# Mutating a helical minibinder against an archaeal winged helix protein

The target is an ArnR1-like winged helix-turn-helix domain-containing protein from a Nitrososphaerota archaeon: MIRRSKLEVFMDIMKVVAEEREMRRTRIMYKANLAWKVLNEALDSMEKRGMLQSEETPSGVFVKLTPTGKEILDRFCEVESVFVERTDAAIQLMYPTTKMNALR

The starting binder has 73 residues: EEEEEEEEEELSDEELEEMARIARQFISLLKELGKRSGGKSAEAVKILIEFIKEETPKELYRLYKRMVRRRRN

Structure prediction before any mutation:
């Protein structure tokens, strides 16, 4: 299994949570394929940044996207689509051996 | 000591620079879309840019590879 970066984990969680209006942490864990510790650390960090919020109910704790989180996800998905198309074209045109760096 | 990192993929200086260029392209696209979406989306774009700047080039490269595999036509 390939390790995901912090950004990948955050976006995967947001995509999963966006599939439903609210979701239990354990369901997020299964759908995002994360270890429990990794999931909880990510959720706590995202909540501190105002991307997610947790609601405690008699039936358990549920997680949902905040309006800020929805905006972040929407902007990321828009860029993701264009980025993939543009990057594929650039890689095919850029020969791996012709890259020259500026200083720095 | 601290010289040997846990190996996964060996990356040359050129590959690391390519990853940095990919990250800059990502940021540039985010800025363009943020302007198109008006000022209310600008805060979301700034948060995303901060995330991208905090990631290592290796981590961003992995994200890029995953995006390419899922979104390719």

The site is largely helical, with a hydrophobic surface formed by target Leu7, Phe10, Ile72, Phe76, Val79 and Phe83 and bordered by charged side chains. The binder lays three helices against it. All structures here are computed, and whether a mutation helps or hurts binding is a prediction that no experiment has checked. Each round is compared with the parent, the best design up to that point.

## Round 1: E59Q

With E59Q, predicted affinity is essentially unchanged. Binder residue 59, in helix 3, rests against target Ser5 as either acid or amide. The pose shifts, and binder Tyr64 loses target Ile91. The starting design remains the parent.

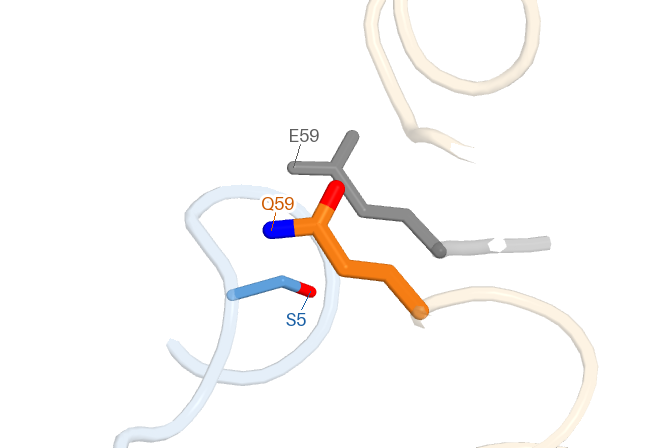
E59Q beside target Ser5, with the old side chain gray, the new one orange and target residues blue. Only one of the repeated predictions is pictured each time, with dashes for its possible hydrogen bonds; the text goes by what most predictions agree on, which may be fewer bonds.

## Round 2: E32K/L48V/E59A/R71Y

Predicted affinity decreases with E32K/L48V/E59A/R71Y, and the set is discarded. The complex cannot be modelled reliably, so only the old contacts are informative. Binder Leu48, in helix 2, lies against target Ile72, Arg75 and Phe76, and a shorter valine might leave a gap there. The other mutations could also contribute.

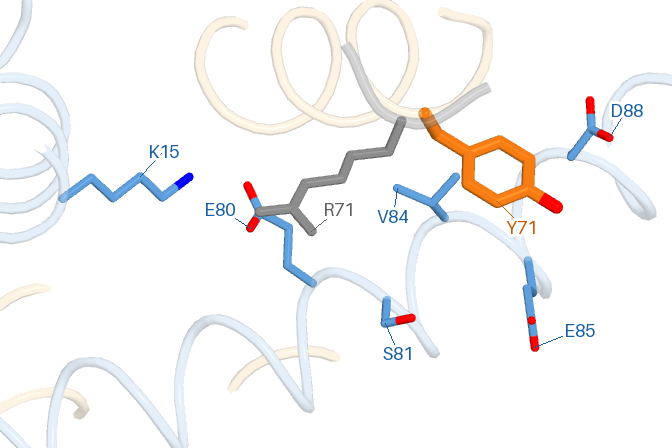
R71Y with target Glu80, Val84 and Asp88 among the residues shown.

## Round 3: Y64Q

Y64Q leaves predicted affinity about level. In binder helix 3, the tyrosine touches target Phe83, Thr87 and Ile91. Glutamine gives up Ile91 but keeps the others and hydrogen-bonds to Thr87, so an aromatic ring seems dispensable here. The parent stands.

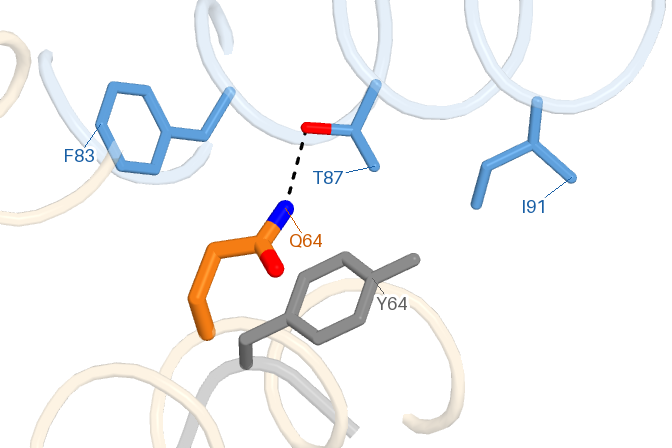
Y64Q with target Phe83, Thr87 and Ile91.

## Round 4: R71F

R71F makes no appreciable difference to predicted affinity and is not kept. Near the end of binder helix 3, either side chain leans on target Val84. Arginine's aliphatic stem may already supply what this contact needs.

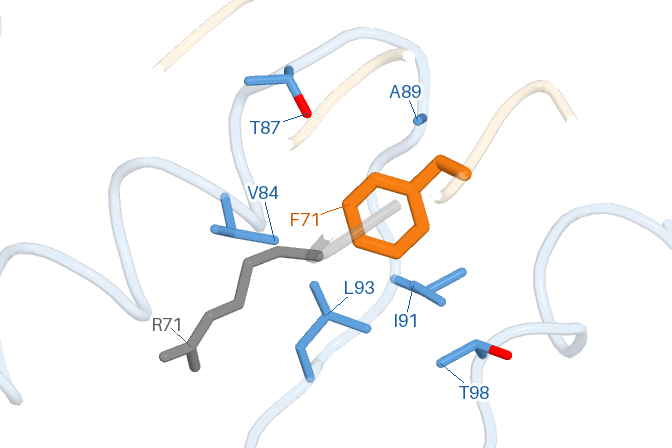
R71F near target Val84 and Thr87, with the old binder superposed on the new pose.

## Round 5: L29I

L29I brings a large increase in predicted affinity. In binder helix 1, leucine contacts target Val79 and Val82; isoleucine keeps both and also reaches Phe83 and Arg86. Binder Gln25 settles against target Phe83 too, while binder Tyr64 lets go of target Thr87 and Ile91.

The two isomers are similarly hydrophobic, so the likely explanation is shape: branching at the beta carbon seems to fit this face of the target helix better. This design becomes the parent.

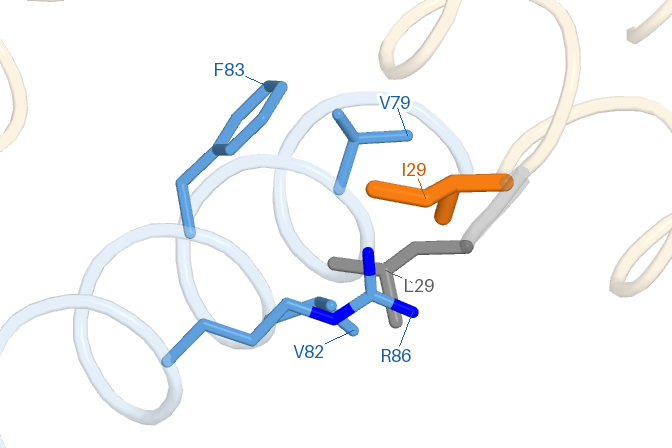
L29I with target Val79, Val82, Phe83 and Arg86.

## Round 6: I22V/E55L/R66A/M67Y

For I22V/E55L/R66A/M67Y, predicted affinity decreases. Binder Glu55, in the loop before helix 3, hydrogen-bonds to target Ser5 and the Leu7 backbone, which leucine cannot do. Alanine at binder position 66 removes a salt bridge to target Glu8. Binder Tyr67 hydrogen-bonds to target Glu80 but loses Phe76, and binder Val22 contacts target Phe83. The lost polar interactions are a plausible cause, though none is tested alone. The set is dropped.

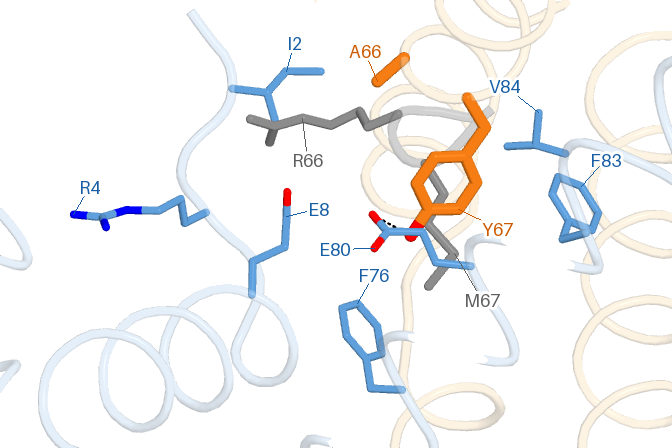
M67Y and R66A with target Glu8, Phe76, Glu80 and Phe83.

## Round 7: E59Q

On the parent carrying Ile29, E59Q increases predicted affinity and is carried forward. Binder residue 59 touches target Ser5 both before and after, so the contacts do not explain the gain. The same mutation was neutral in round 1, suggesting that its effect depends on the background.

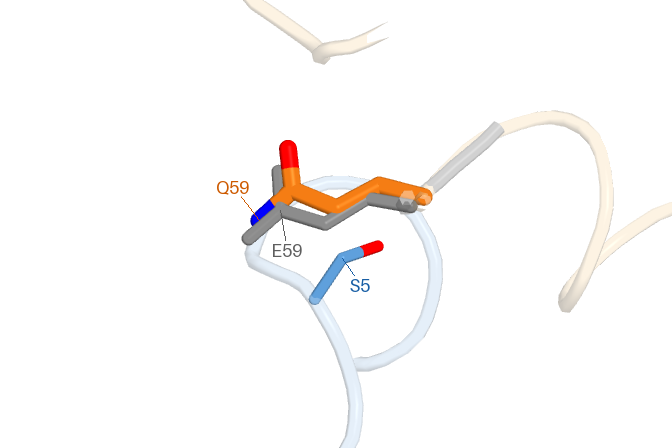
E59Q next to target Ser5.

## Round 8: E50Y/R66H/M67N/R70Y

Predicted affinity decreases sharply with E50Y/R66H/M67N/R70Y, and the parent is retained. No trustworthy binding geometry emerges. The set strips out the salt bridges from binder Glu50 to target Arg49, binder Arg66 to target Glu8 and Asp12, and binder Arg70 to target Glu80. It also puts a polar asparagine where binder Met67 meets target Phe76. Losing so much complementarity at once may be the trouble.

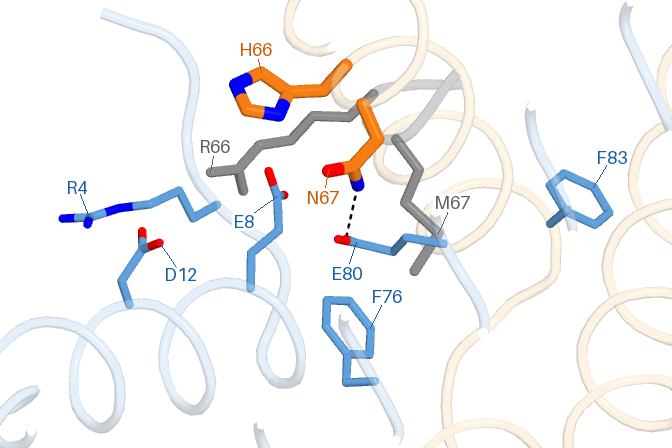
M67N and R66H with target Glu8, Asp12, Phe76 and Glu80.

## Round 9: K65R

Predicted affinity holds steady with K65R. Binder position 65, in helix 3, has no lasting contact with the target as lysine or arginine, and the charge is conserved. The mutation is not adopted.

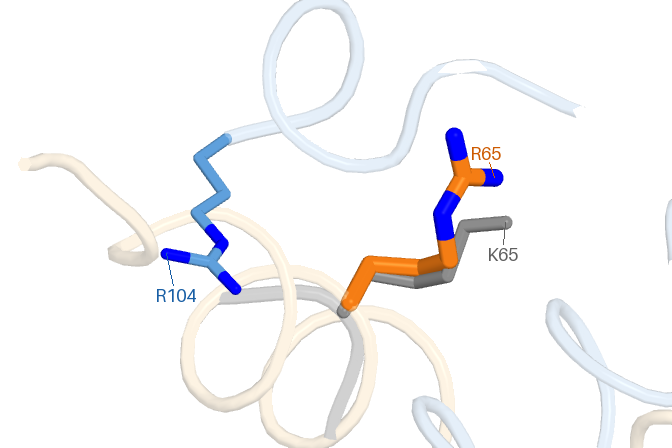
K65R with target Arg104.

## Round 10: L30Y/L63I/Y64A/R72V

L30Y/L63I/Y64A/R72V produces a large decrease in predicted affinity and is set aside. In binder helix 3, Ile63 keeps target Leu7 and Glu8 but misses Phe76, and Ala64 lacks the tyrosine's hydrogen bond to target Thr87. Binder residue 72 stays clear of the target.

In binder helix 1, the bulkier Tyr30 adds target Phe76 to its Val79 contact, while neighbouring Phe26 loses target Val79. The hydrophobic centre may fit less well, but no single mutation can be blamed.

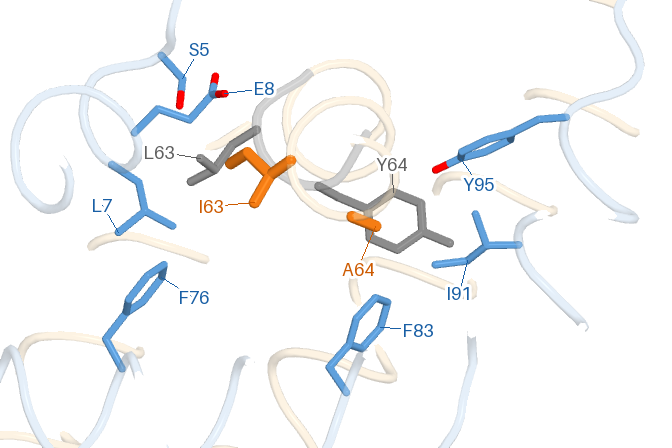
L63I and Y64A with target Leu7, Glu8, Phe76 and Phe83.

## Round 11: E7D/K58A/M67I/R72H

Predicted affinity increases with E7D/K58A/M67I/R72H, making this the new parent. Binder positions 7, 58 and 72 have no persistent target contact before or after. In helix 3, binder Ile67 keeps methionine's contact with target Glu80 but loses Phe76, and a salt bridge appears between binder Arg71 and target Asp88. A subtle reseating of the helix could explain the gain, but the credit belongs to the set as a whole.

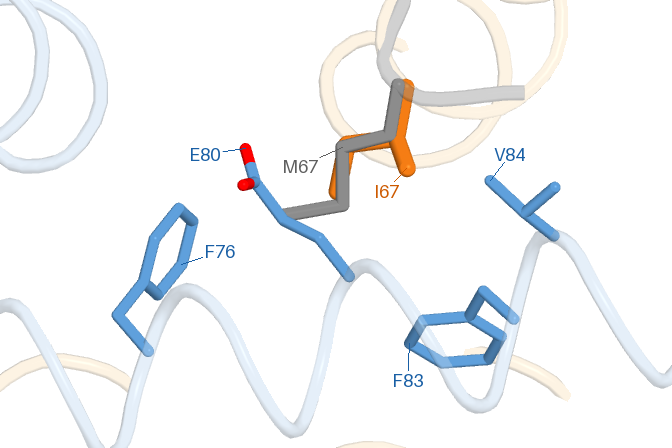
M67I with target Phe76, Glu80, Phe83 and Val84.

## Round 12: R71Y

R71Y alone has little effect on predicted affinity. Binder Tyr71 preserves the contact with target Val84 and replaces the salt bridge to Asp88 with a hydrogen bond. That fits the tolerance seen in round 4 and suggests the salt bridge is not essential. Arginine stays.

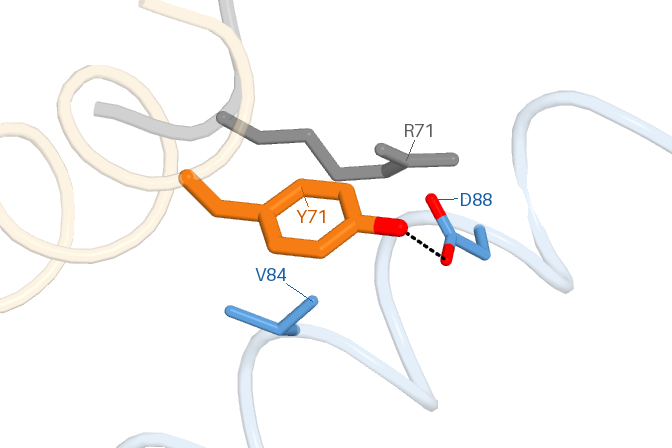
R71Y with target Val84 and Asp88.

## Round 13: E43R

After E43R, predicted affinity is much the same, and so the parent is unchanged. The glutamate in binder helix 2 makes no regular contact, and arginine only grazes target Arg49 and Thr68, while binder Lys40 loses target Glu71. The position seems too peripheral for a charge reversal to matter.

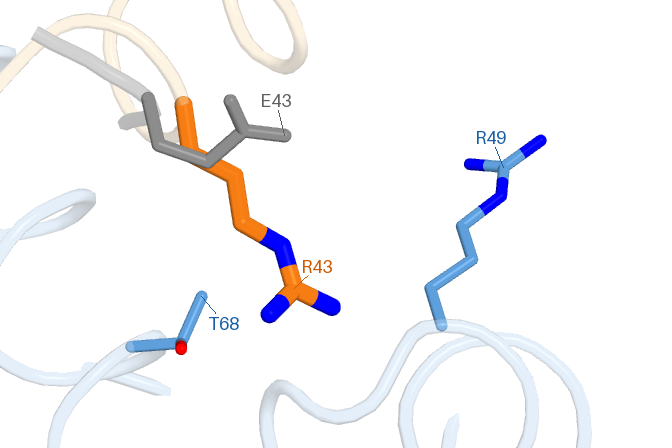
E43R with target Arg49 and Thr68.

## Round 14: V68R

V68R decreases predicted affinity. Binder Val68, in helix 3, sits against target Phe83; arginine leaves that ring to touch Thr87 and form a salt bridge with Asp88. An ion pair at the edge of the site, where water competes, probably cannot repay the lost hydrophobic contact. Valine is kept.

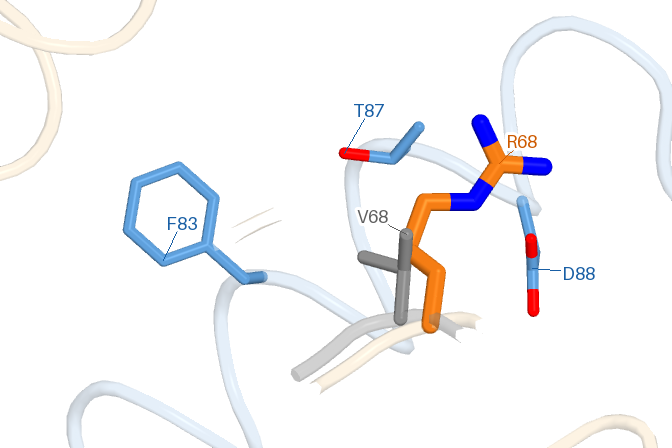
V68R with target Phe83, Thr87 and Asp88.

## Round 15: L33I

With L33I, predicted affinity hardly moves. In binder helix 1, isoleucine keeps leucine's contact with target Glu78 and adds Val79. The same swap mattered greatly one turn away at position 29, so its value appears to depend on local fit. It is not carried forward.

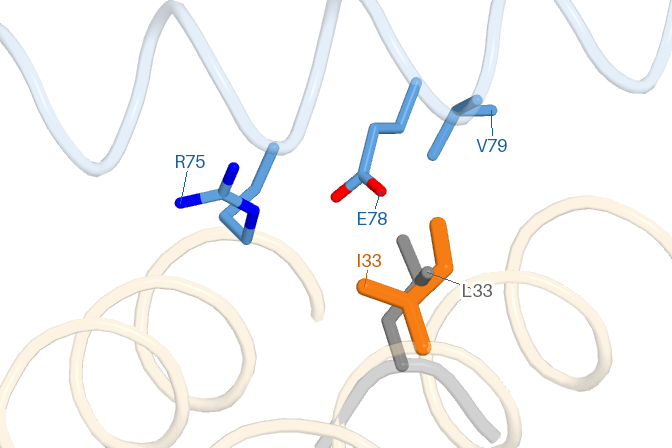
L33I with target Arg75, Glu78 and Val79.

## Round 16: F26T/L48F/I52F/E55Y

F26T/L48F/I52F/E55Y decreases predicted affinity markedly and is discarded. The model finds no dependable placement for the binder. In the parent, binder Phe26 covers target Val79 and Phe83, binder Leu48 meets target Ile72, Arg75 and Phe76, and binder Ile52 and Glu55 engage target Leu7. Removing one ring, adding others at occupied sites and replacing the hydrogen-bonding carboxylate could each disturb the fit.

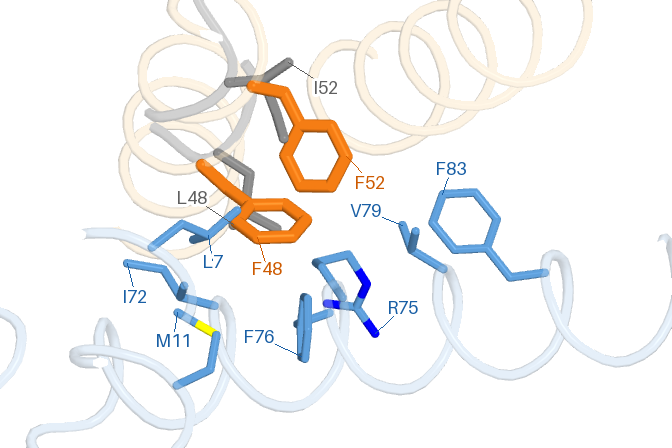
L48F and I52F with target Leu7, Ile72, Arg75 and Phe76.

## The resulting design

The best design is that of round 11, which carries E7D/L29I/K58A/E59Q/M67I/R72H. Its interface is modelled with confidence, and its predicted affinity is far above that of the start.

Its sequence is: EEEEEEDEEELSDEELEEMARIARQFISILKELGKRSGGKSAEAVKILIEFIKEETPAQLYRLYKRIVRRRHN

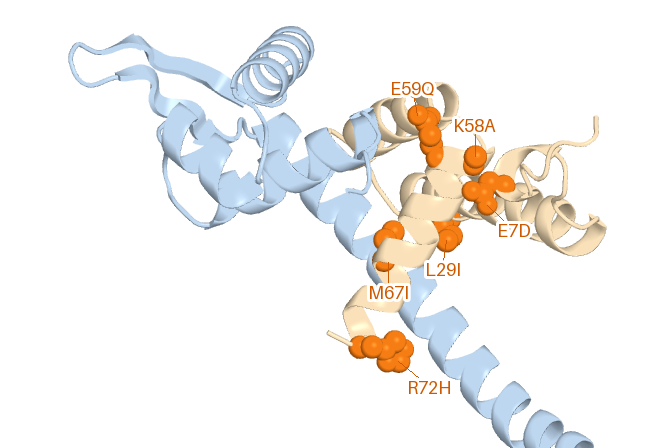
The whole final complex, with the target pale blue, the binder pale orange and side chains that differ from the start as orange spheres.

## What this target wants from a binder

The predictions favor well-fitted hydrophobic side chains at the centre. The clearest preference is isoleucine at binder position 29, spanning target Val79, Val82, Phe83 and Arg86. Binder Phe26 and Val68 help cover target Phe83, binder Leu48 and Leu63 meet target Phe76, and binder Phe51 and Ile52 lie against target Leu7.

Around the rim, the favored design pairs complementary polar groups: binder Glu55 with target Ser5 and the Leu7 backbone, binder Glu54 with target Arg49, binder Arg66 with target Glu8 and Asp12, and binder Arg70 with target Glu80. These are supported only by the modelled contacts or by grouped mutations. Glutamine at binder position 59 helps in one background, while positions 33, 43, 64, 65 and 71 tolerate the single mutations tried.

The predictions argue against trading the Phe83 contact of binder Val68 for a salt bridge. They also disfavor the sets that resize binder Leu48 or Leu63, or that remove several polar interactions together. An added contact does not by itself mean higher predicted affinity.